The target is the Primosomal DnaI N-terminal domain-containing protein from Coprobacillaceae.

Target sequence: MMIKAGQILSFDKELENTRNQSLQELIKRQDIREFVEKNHLTKKALEDAWVDLLAYVDDHEPCLHCHGINECPKMNKGQQITLSYETYVHRDVKSCQYGLEKHENDQLLSRFHYNNMSTRLALISLKDMAAEAMNKKDASMMILTKQLIEYVNRPQTKGFLVCGGPNRTRIMAGMMNELARRGYEVGLCHVPTLMADVKASFNSNEDTSLVDLVKNIPYLLLDSVGEENVTNWSRDEVLAMILDYRILNELPTFMTSAYGFEDLETIYTNKYNDKREQLRAKNIVSKMKALCCEIIID

Starting minibinder sequence: SLTREETKAEVKKQFAQRWPAVMEEVGAKNSEATIQMILSELDSFIDILVDFFFDEGLDATIEEQVEVVQVIARYLLRKYAQ

Here is the predicted structure of the unmutated complex.
Amino acid sequence: MMIKAGQILSFDKELENTRNQSLQELIKRQDIREFVEKNHLTKKALEDAWVDLLAYVDDHEPCLHCHGINECPKMNKGQQITLSYETYVHRDVKSCQYGLEKHENDQLLSRFHYNNMSTRLALISLKDMAAEAMNKKDASMMILTKQLIEYVNRPQTKGFLVCGGPNRTRIMAGMMNELARRGYEVGLCHVPTLMADVKASFNSNEDTSLVDLVKNIPYLLLDSVGEENVTNWSRDEVLAMILDYRILNELPTFMTSAYGFEDLETIYTNKYNDKREQLRAKNIVSKMKALCCEIIID
Amino acid sequence: SLTREETKAEVKKQFAQRWPAVMEEVGAKNSEATIQMILSELDSFIDILVDFFFDEGLDATIEEQVEVVQVIARYLLRKYAQ
């Protein structure tokens, strides 16, 4: 079947009219006019690009009243078409503000190999903790902030035991967040919860030891040491095993506690006035001192 | 708008102007060696803090940064130089 010449010409003319009407509407938009003027598009370049301009406008229409990525109606949530010009108009795709933020948060959270505390703590930034300390003019927190910034700029094997103050857990979580943001593999471990979880895992038929998981984490925060229910088992078989492994393998370890090293010796003495228990308590605190320098905050 | 290095220099300059008043306020009474140790720590503090603010995009004026340094200076003087 041959297509008649008159039919071809009629189809081309109808397409040209549709293009011209579309271009008349497109150039009413300020963003389109700015793109055309910035790049000095000729009439021919504009006509050649009309489909690309339509795709850009259609992609951006839902973003005019954006309610965040969870309510985004677009197939490619968190992305937007951008336009560029180099001889011809090009369509490219980039992450929008919310798509970029989601990707960054997902990457960050993937570096928390263990977290028995909360996602909210994992997302506390050292930047926000620094700003808070400065706004409150809390000198001990500002000095700690400097020490944490120095550490994350040049990580060392020796970590910190941070004791005192009401915000020790939040700022140390912020340091772990900063390490994760810089690409390090980290863990957040609330010690009282760990002891309960390890006991519970003995009652399940799970093959993977929780202790083996926690002890192997490259950068580990042990939160609230000495605040668990201290037993011979928790001290000598769980905590000591983790600390010994990390000492041997030179794995950076951080701790928070309500108590400094001296008070921790008393807390880990499981029997009142028992000299053998005092030696066991000194031993576990000696392991903590091998891993951590003490920092007291007000 | 100041660069990172210009900001460090400006914070250090303005803090140095305030340092004698801070020492008088606290009543610092210690050896020159202790005072120089504290000044060295404050110089390091300024560098690290300004670098962090630029790296993280924190918005703080020169005056706000100098005020923070003065708070730290008073703390260190009270702890080590009285």

Every structure and binding outcome here is a computational prediction, not a measurement.

The first swap is A60Y, in a binder loop where A60 makes no lasting contact with the target. The predicted binding outcome, with the starting design as the point of comparison, is a gain. Y60 rests against the target's M134 and hydrogen-bonds to its N135, probably helping because tyrosine brings a ring and a hydroxyl to a surface that alanine cannot reach. This variant becomes the reference, the design on which swaps are made and judged until a better one replaces it.

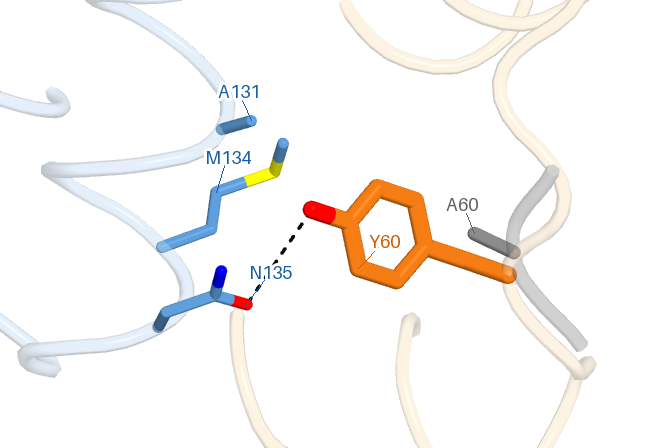
A60Y, with the old side chain in gray, the new one in orange and target residues A131, M134 and N135 in blue. Each close-up shows one of several predicted models, with close polar atoms joined by dashes; only those that persist from model to model count as bonds in the text.

L58K replaces a loop leucine that lies against the target's K127. Applied to the reference, it is predicted to be roughly binding-neutral. K58 has no steady partner, but the binder's E56 trades its backbone hydrogen bond to K127 for a salt bridge, and its F53 meets target residues A130 and A131. These shifts may offset the lost contact. L58 stays.

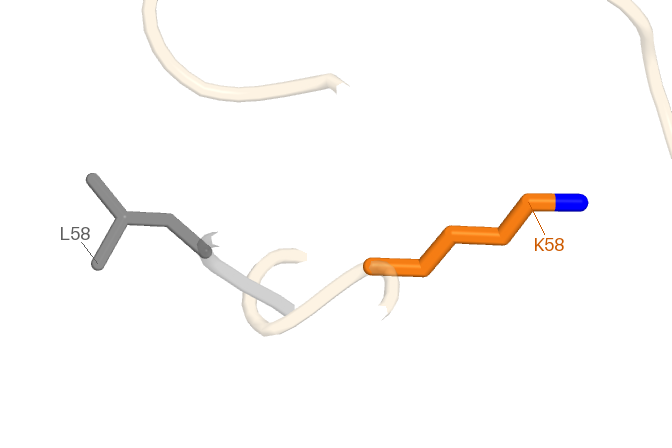
L58K, with the old binder laid onto the new pose and no target residue near enough to draw.

Y60H changes the loop tyrosine that contacts the target's M134 and N135. This variant is predicted to bind more weakly than the reference. H60 keeps neither the packing nor the hydrogen bond, which suggests that its smaller ring cannot span the gap. Y60 is retained.

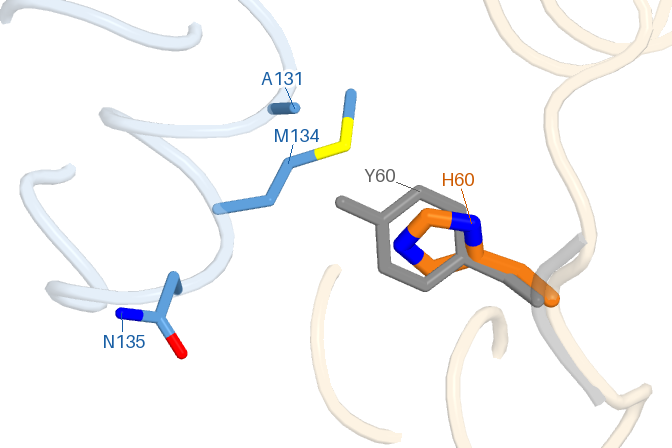
Y60H beside target residues A131, M134 and N135.

E41N, in binder helix 2, removes the charge from a residue that forms a salt bridge with the target's K146. The computed effect on binding is negligible. N41 only grazes K146, while the binder's E67 settles against the target's K137. The bridge may be worth little, as is common for charge pairs that compete with water. The reference is unchanged.

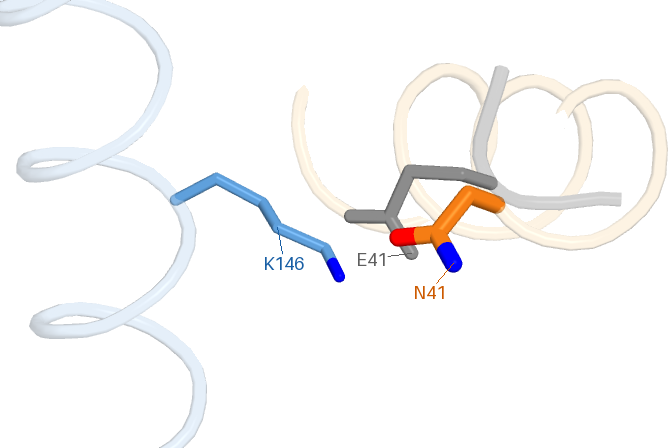
E41N beside target residue K146.

I48R alters a helix 2 isoleucine that sits against the target's K146, I149 and E150. Compared with the reference, the predicted outcome is a large loss. The variant cannot be placed reliably on the target, so there are no new contacts to read. A plausible cause is that a long, positive side chain fits poorly between nonpolar I149 and positive K146, even with E150 nearby. The swap is dropped.

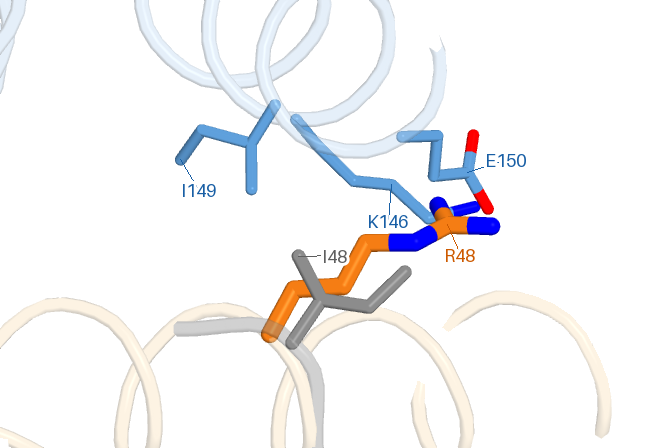
I48R laid onto the earlier design's pose, with target residues K146, I149 and E150.

I48F replaces the same isoleucine, next to the target's K146, I149 and E150, with an aromatic residue. Applied to the reference, it favors binding in the prediction. F48 keeps K146 and I149, leaves E150 and reaches the target's M134. The binder's F52 also gains contact with A131 and M134 on the target, and its S44 hydrogen-bonds to K146.

Further along the binder, L58 loses contact with the target's K127, and E56 gives up its backbone hydrogen bond there while moving clear of the target's like-charged E178. The ring seems to reseat the helix around M134, though no single contact can be credited. A60Y+I48F is now the reference.

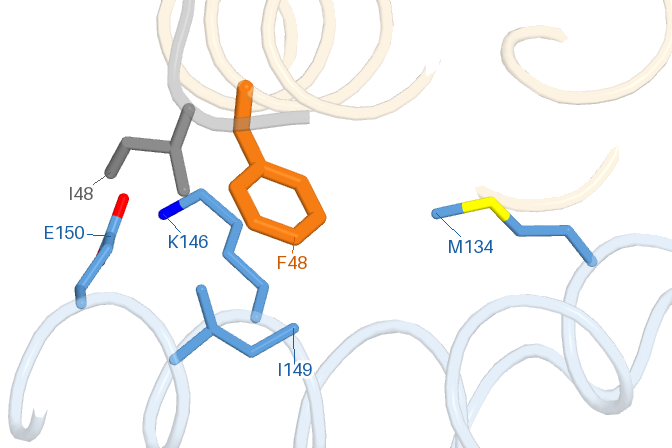
I48F among target residues M134, K146, I149 and E150.

I72V shortens a residue in binder helix 3 that touches the target's A139, M142 and I143. This variant is expected to bind about as strongly as the reference. V72 holds M142 and I143 but loses A139. Elsewhere on the binder, L76 gains I143 and V71 loses M142. Valine apparently preserves enough of the nonpolar fit, but I72 stays.

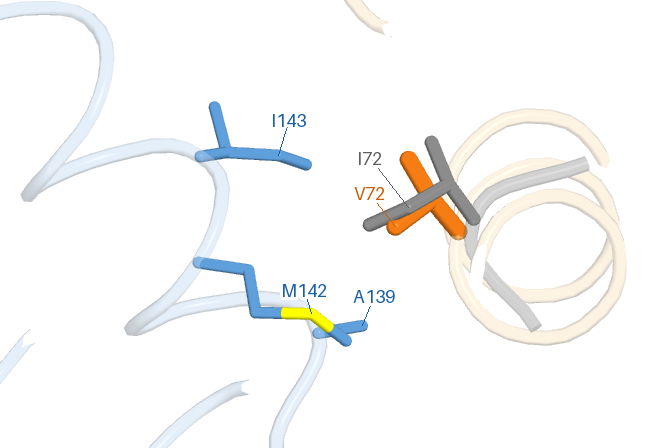
I72V with target residues A139, M142 and I143.

V68L lengthens a helix 3 side chain that leans on the target's M142. No clear effect on binding is predicted. L68 reaches the target's M134 as well, but several binder residues already cover that methionine, so further contact may add little. The swap is not carried forward.

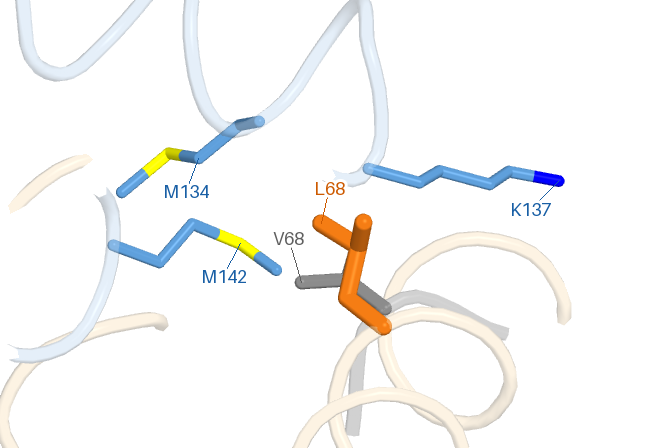
V68L with target residues M134, K137 and M142.

F53I exchanges a helix 2 ring that contacts the target's M134 for a branched side chain. Against the reference, the modelled binding outcome is a wash. I53 still meets M134, and the binder's Y60 closes in on it too. Nonpolar contact seems to suffice here without a ring. The reference keeps F53.

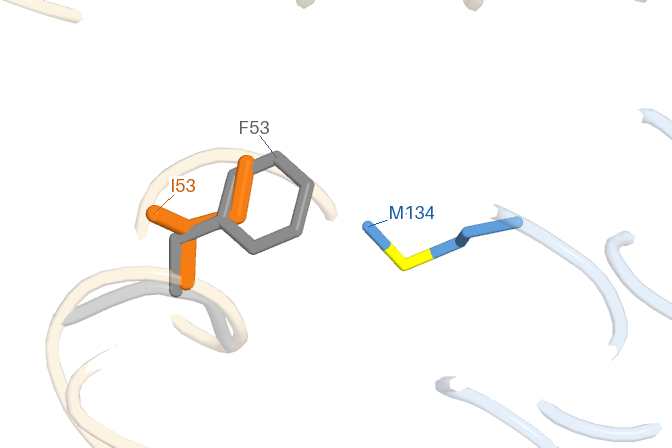
F53I beside target residue M134.

S44R replaces the helix 2 serine that hydrogen-bonds to the target's K146. On the reference, it is computed to be essentially binding-neutral. R44 loses the bond and only brushes K146, suggesting that this bond contributes little and that arginine has room to avoid the like charge. S44 remains.

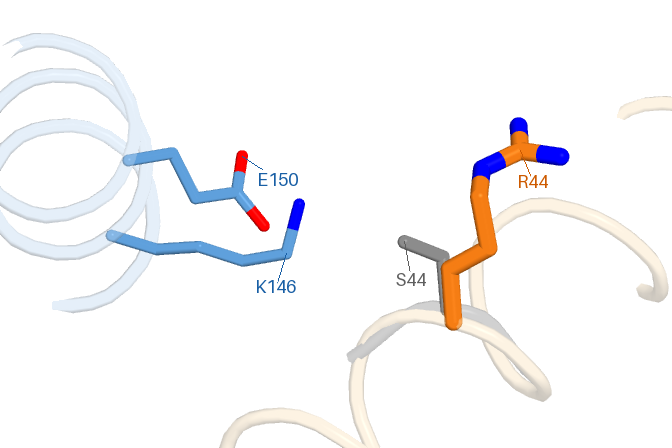
S44R with target residues K146 and E150.

V71E puts an acid in helix 3, where valine touches the target's K137 and M142. This variant's predicted binding is about as strong as the reference's. E71 lies along K137 without forming a salt bridge and loses M142, while the binder's E67 slips off K137. The position may be exposed enough to accept a charge. The swap is set aside.

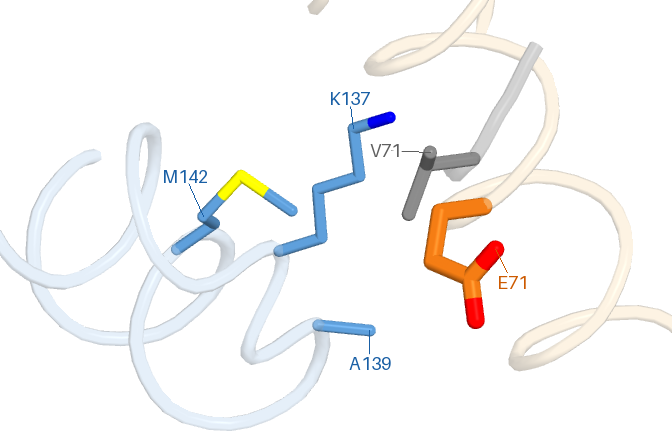
V71E with target residues K137, A139 and M142.

Y60W enlarges the loop tyrosine, which in the current reference only skims the target's M134 and N135. The prediction shows no real effect on binding. W60 sits more fully against both residues, so the contacts alone do not explain the lack of a gain. Y60 stays.

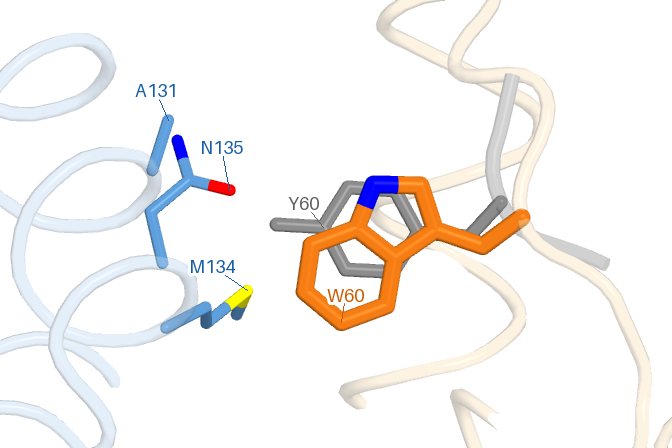
Y60W beside target residues A131, M134 and N135.

I72H places a polar ring where the helix 3 isoleucine meets the target's A139, M142 and I143. Relative to the reference, the computed binding outcome is a large loss. H72 retains only I143, and the hydrogen bond from the binder's S44 to the target's K146 disappears. Since valine is tolerated, the likely problem is histidine's polarity and flat shape on a nonpolar patch. I72 is kept.

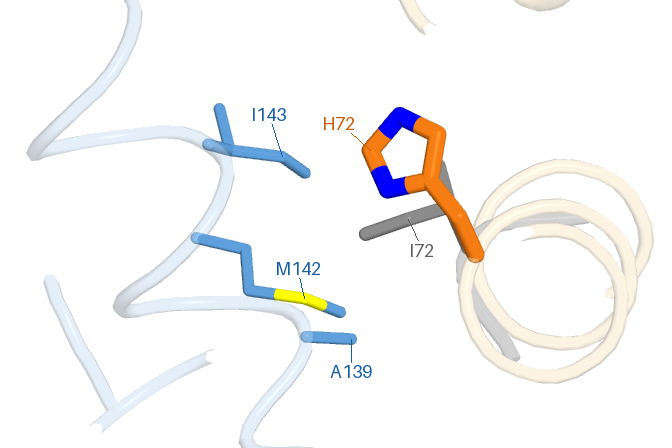
I72H with target residues A139, M142 and I143.

F48V shrinks the helix 2 residue that spans the target's M134, K146 and I149. Applied to the reference, it is predicted to leave binding about the same. V48 touches the target's K146, I149 and E150, as isoleucine does. The binder's L49 and F52 lose M134, and F52 shifts from the target's A131 to its L126. Binder residue E56 regains its backbone hydrogen bond to the target's K127 and again approaches E178.

These contacts do not explain why valine matches phenylalanine when isoleucine falls short, and the result cautions against assuming that bigger is better here. F48 remains.

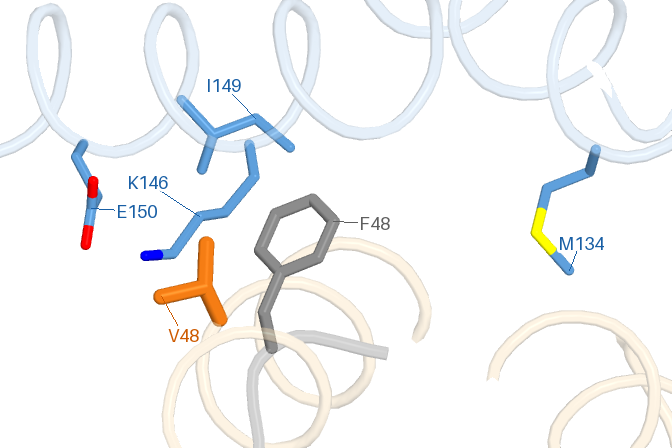
F48V among target residues M134, K146, I149 and E150.

E56D shortens the helix 2 glutamate that lies against the target's K127 and forms a salt bridge with it. This variant is modelled as binding about as well as the reference. D56 makes no stable contact, but the binder's Y60 hydrogen-bonds to the target's N135, and its V68 meets the target's K137. Either these compensate or the bridge matters little. The reference keeps E56.

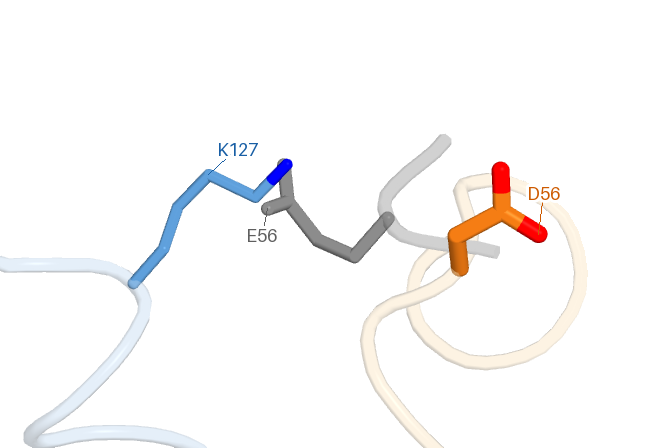
E56D beside target residue K127.

V71A trims the helix 3 valine that contacts the target's K137 and M142. The expected effect on binding is close to none. A71 keeps only K137, the binder's E67 loses that lysine, and its S44 no longer bonds to the target's K146. Together with V71E, this suggests that position 71 bears little of the load. V71 stays.

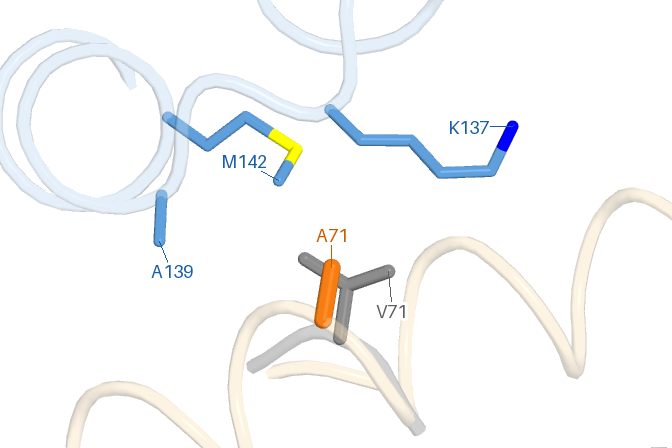
V71A with target residues K137, A139 and M142.

Y60H is now made on the reference carrying F48, where the loop tyrosine has only glancing contact with the target's M134 and N135. The predicted binding outcome is a wash. H60 again finds no steady partner. The same swap is a predicted loss alongside I48, probably because there it removes firm packing and a hydrogen bond, whereas here there is little to remove. The reference is unchanged.

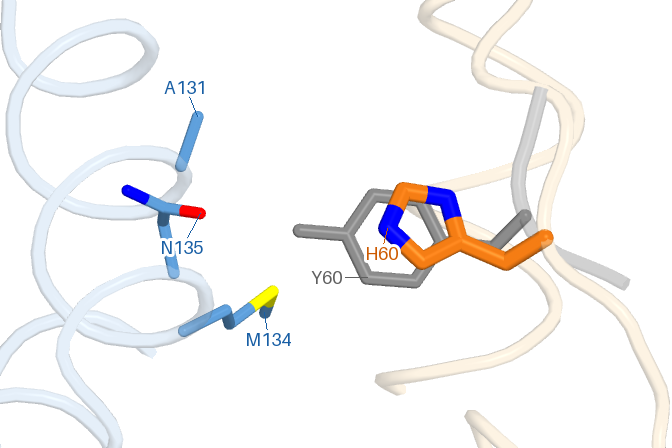
Y60H in the F48 binder, with target residues A131, M134 and N135.

The best design overall is A60Y+I48F, which has a confidently modelled interface and is predicted to bind far better than the start.

Final sequence: SLTREETKAEVKKQFAQRWPAVMEEVGAKNSEATIQMILSELDSFIDFLVDFFFDEGLDYTIEEQVEVVQVIARYLLRKYAQ

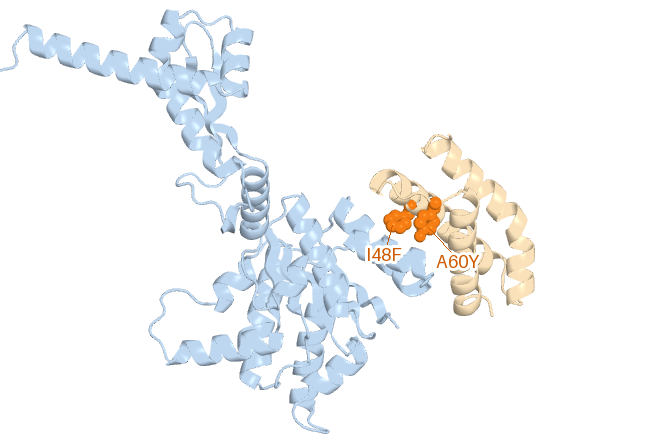
The whole final complex, with the target in pale blue, the binder in pale orange and the side chains from A60Y+I48F as orange spheres.

The predictions favor a binder that covers the target's helical surface around M134, M142, I143 and I149 with nonpolar side chains. Binder helix 2 supplies F45, F48, L49, F52 and F53, and helix 3 supplies V68, I72 and Y75. Of the positions varied, 48 and 72 are the most sensitive. Position 48 favors a nonpolar residue, with phenylalanine ahead of isoleucine and valine about level with phenylalanine. Position 72 suits a branched aliphatic residue, either isoleucine or valine. Positions 53 and 68 accept the nonpolar alternatives tried, while the case for 45, 49, 52 and 75 rests on modelled contacts alone.

At binder position 60, the predictions favor tyrosine over alanine near the target's M134 and N135, although tryptophan and histidine do about as well once F48 is present. The swaps at binder positions 41, 44, 56, 58 and 71 change predicted binding little, even when a salt bridge or hydrogen bond is lost. What the predictions most disfavor is charge or polarity at the sensitive nonpolar sites, namely arginine at 48 and histidine at 72.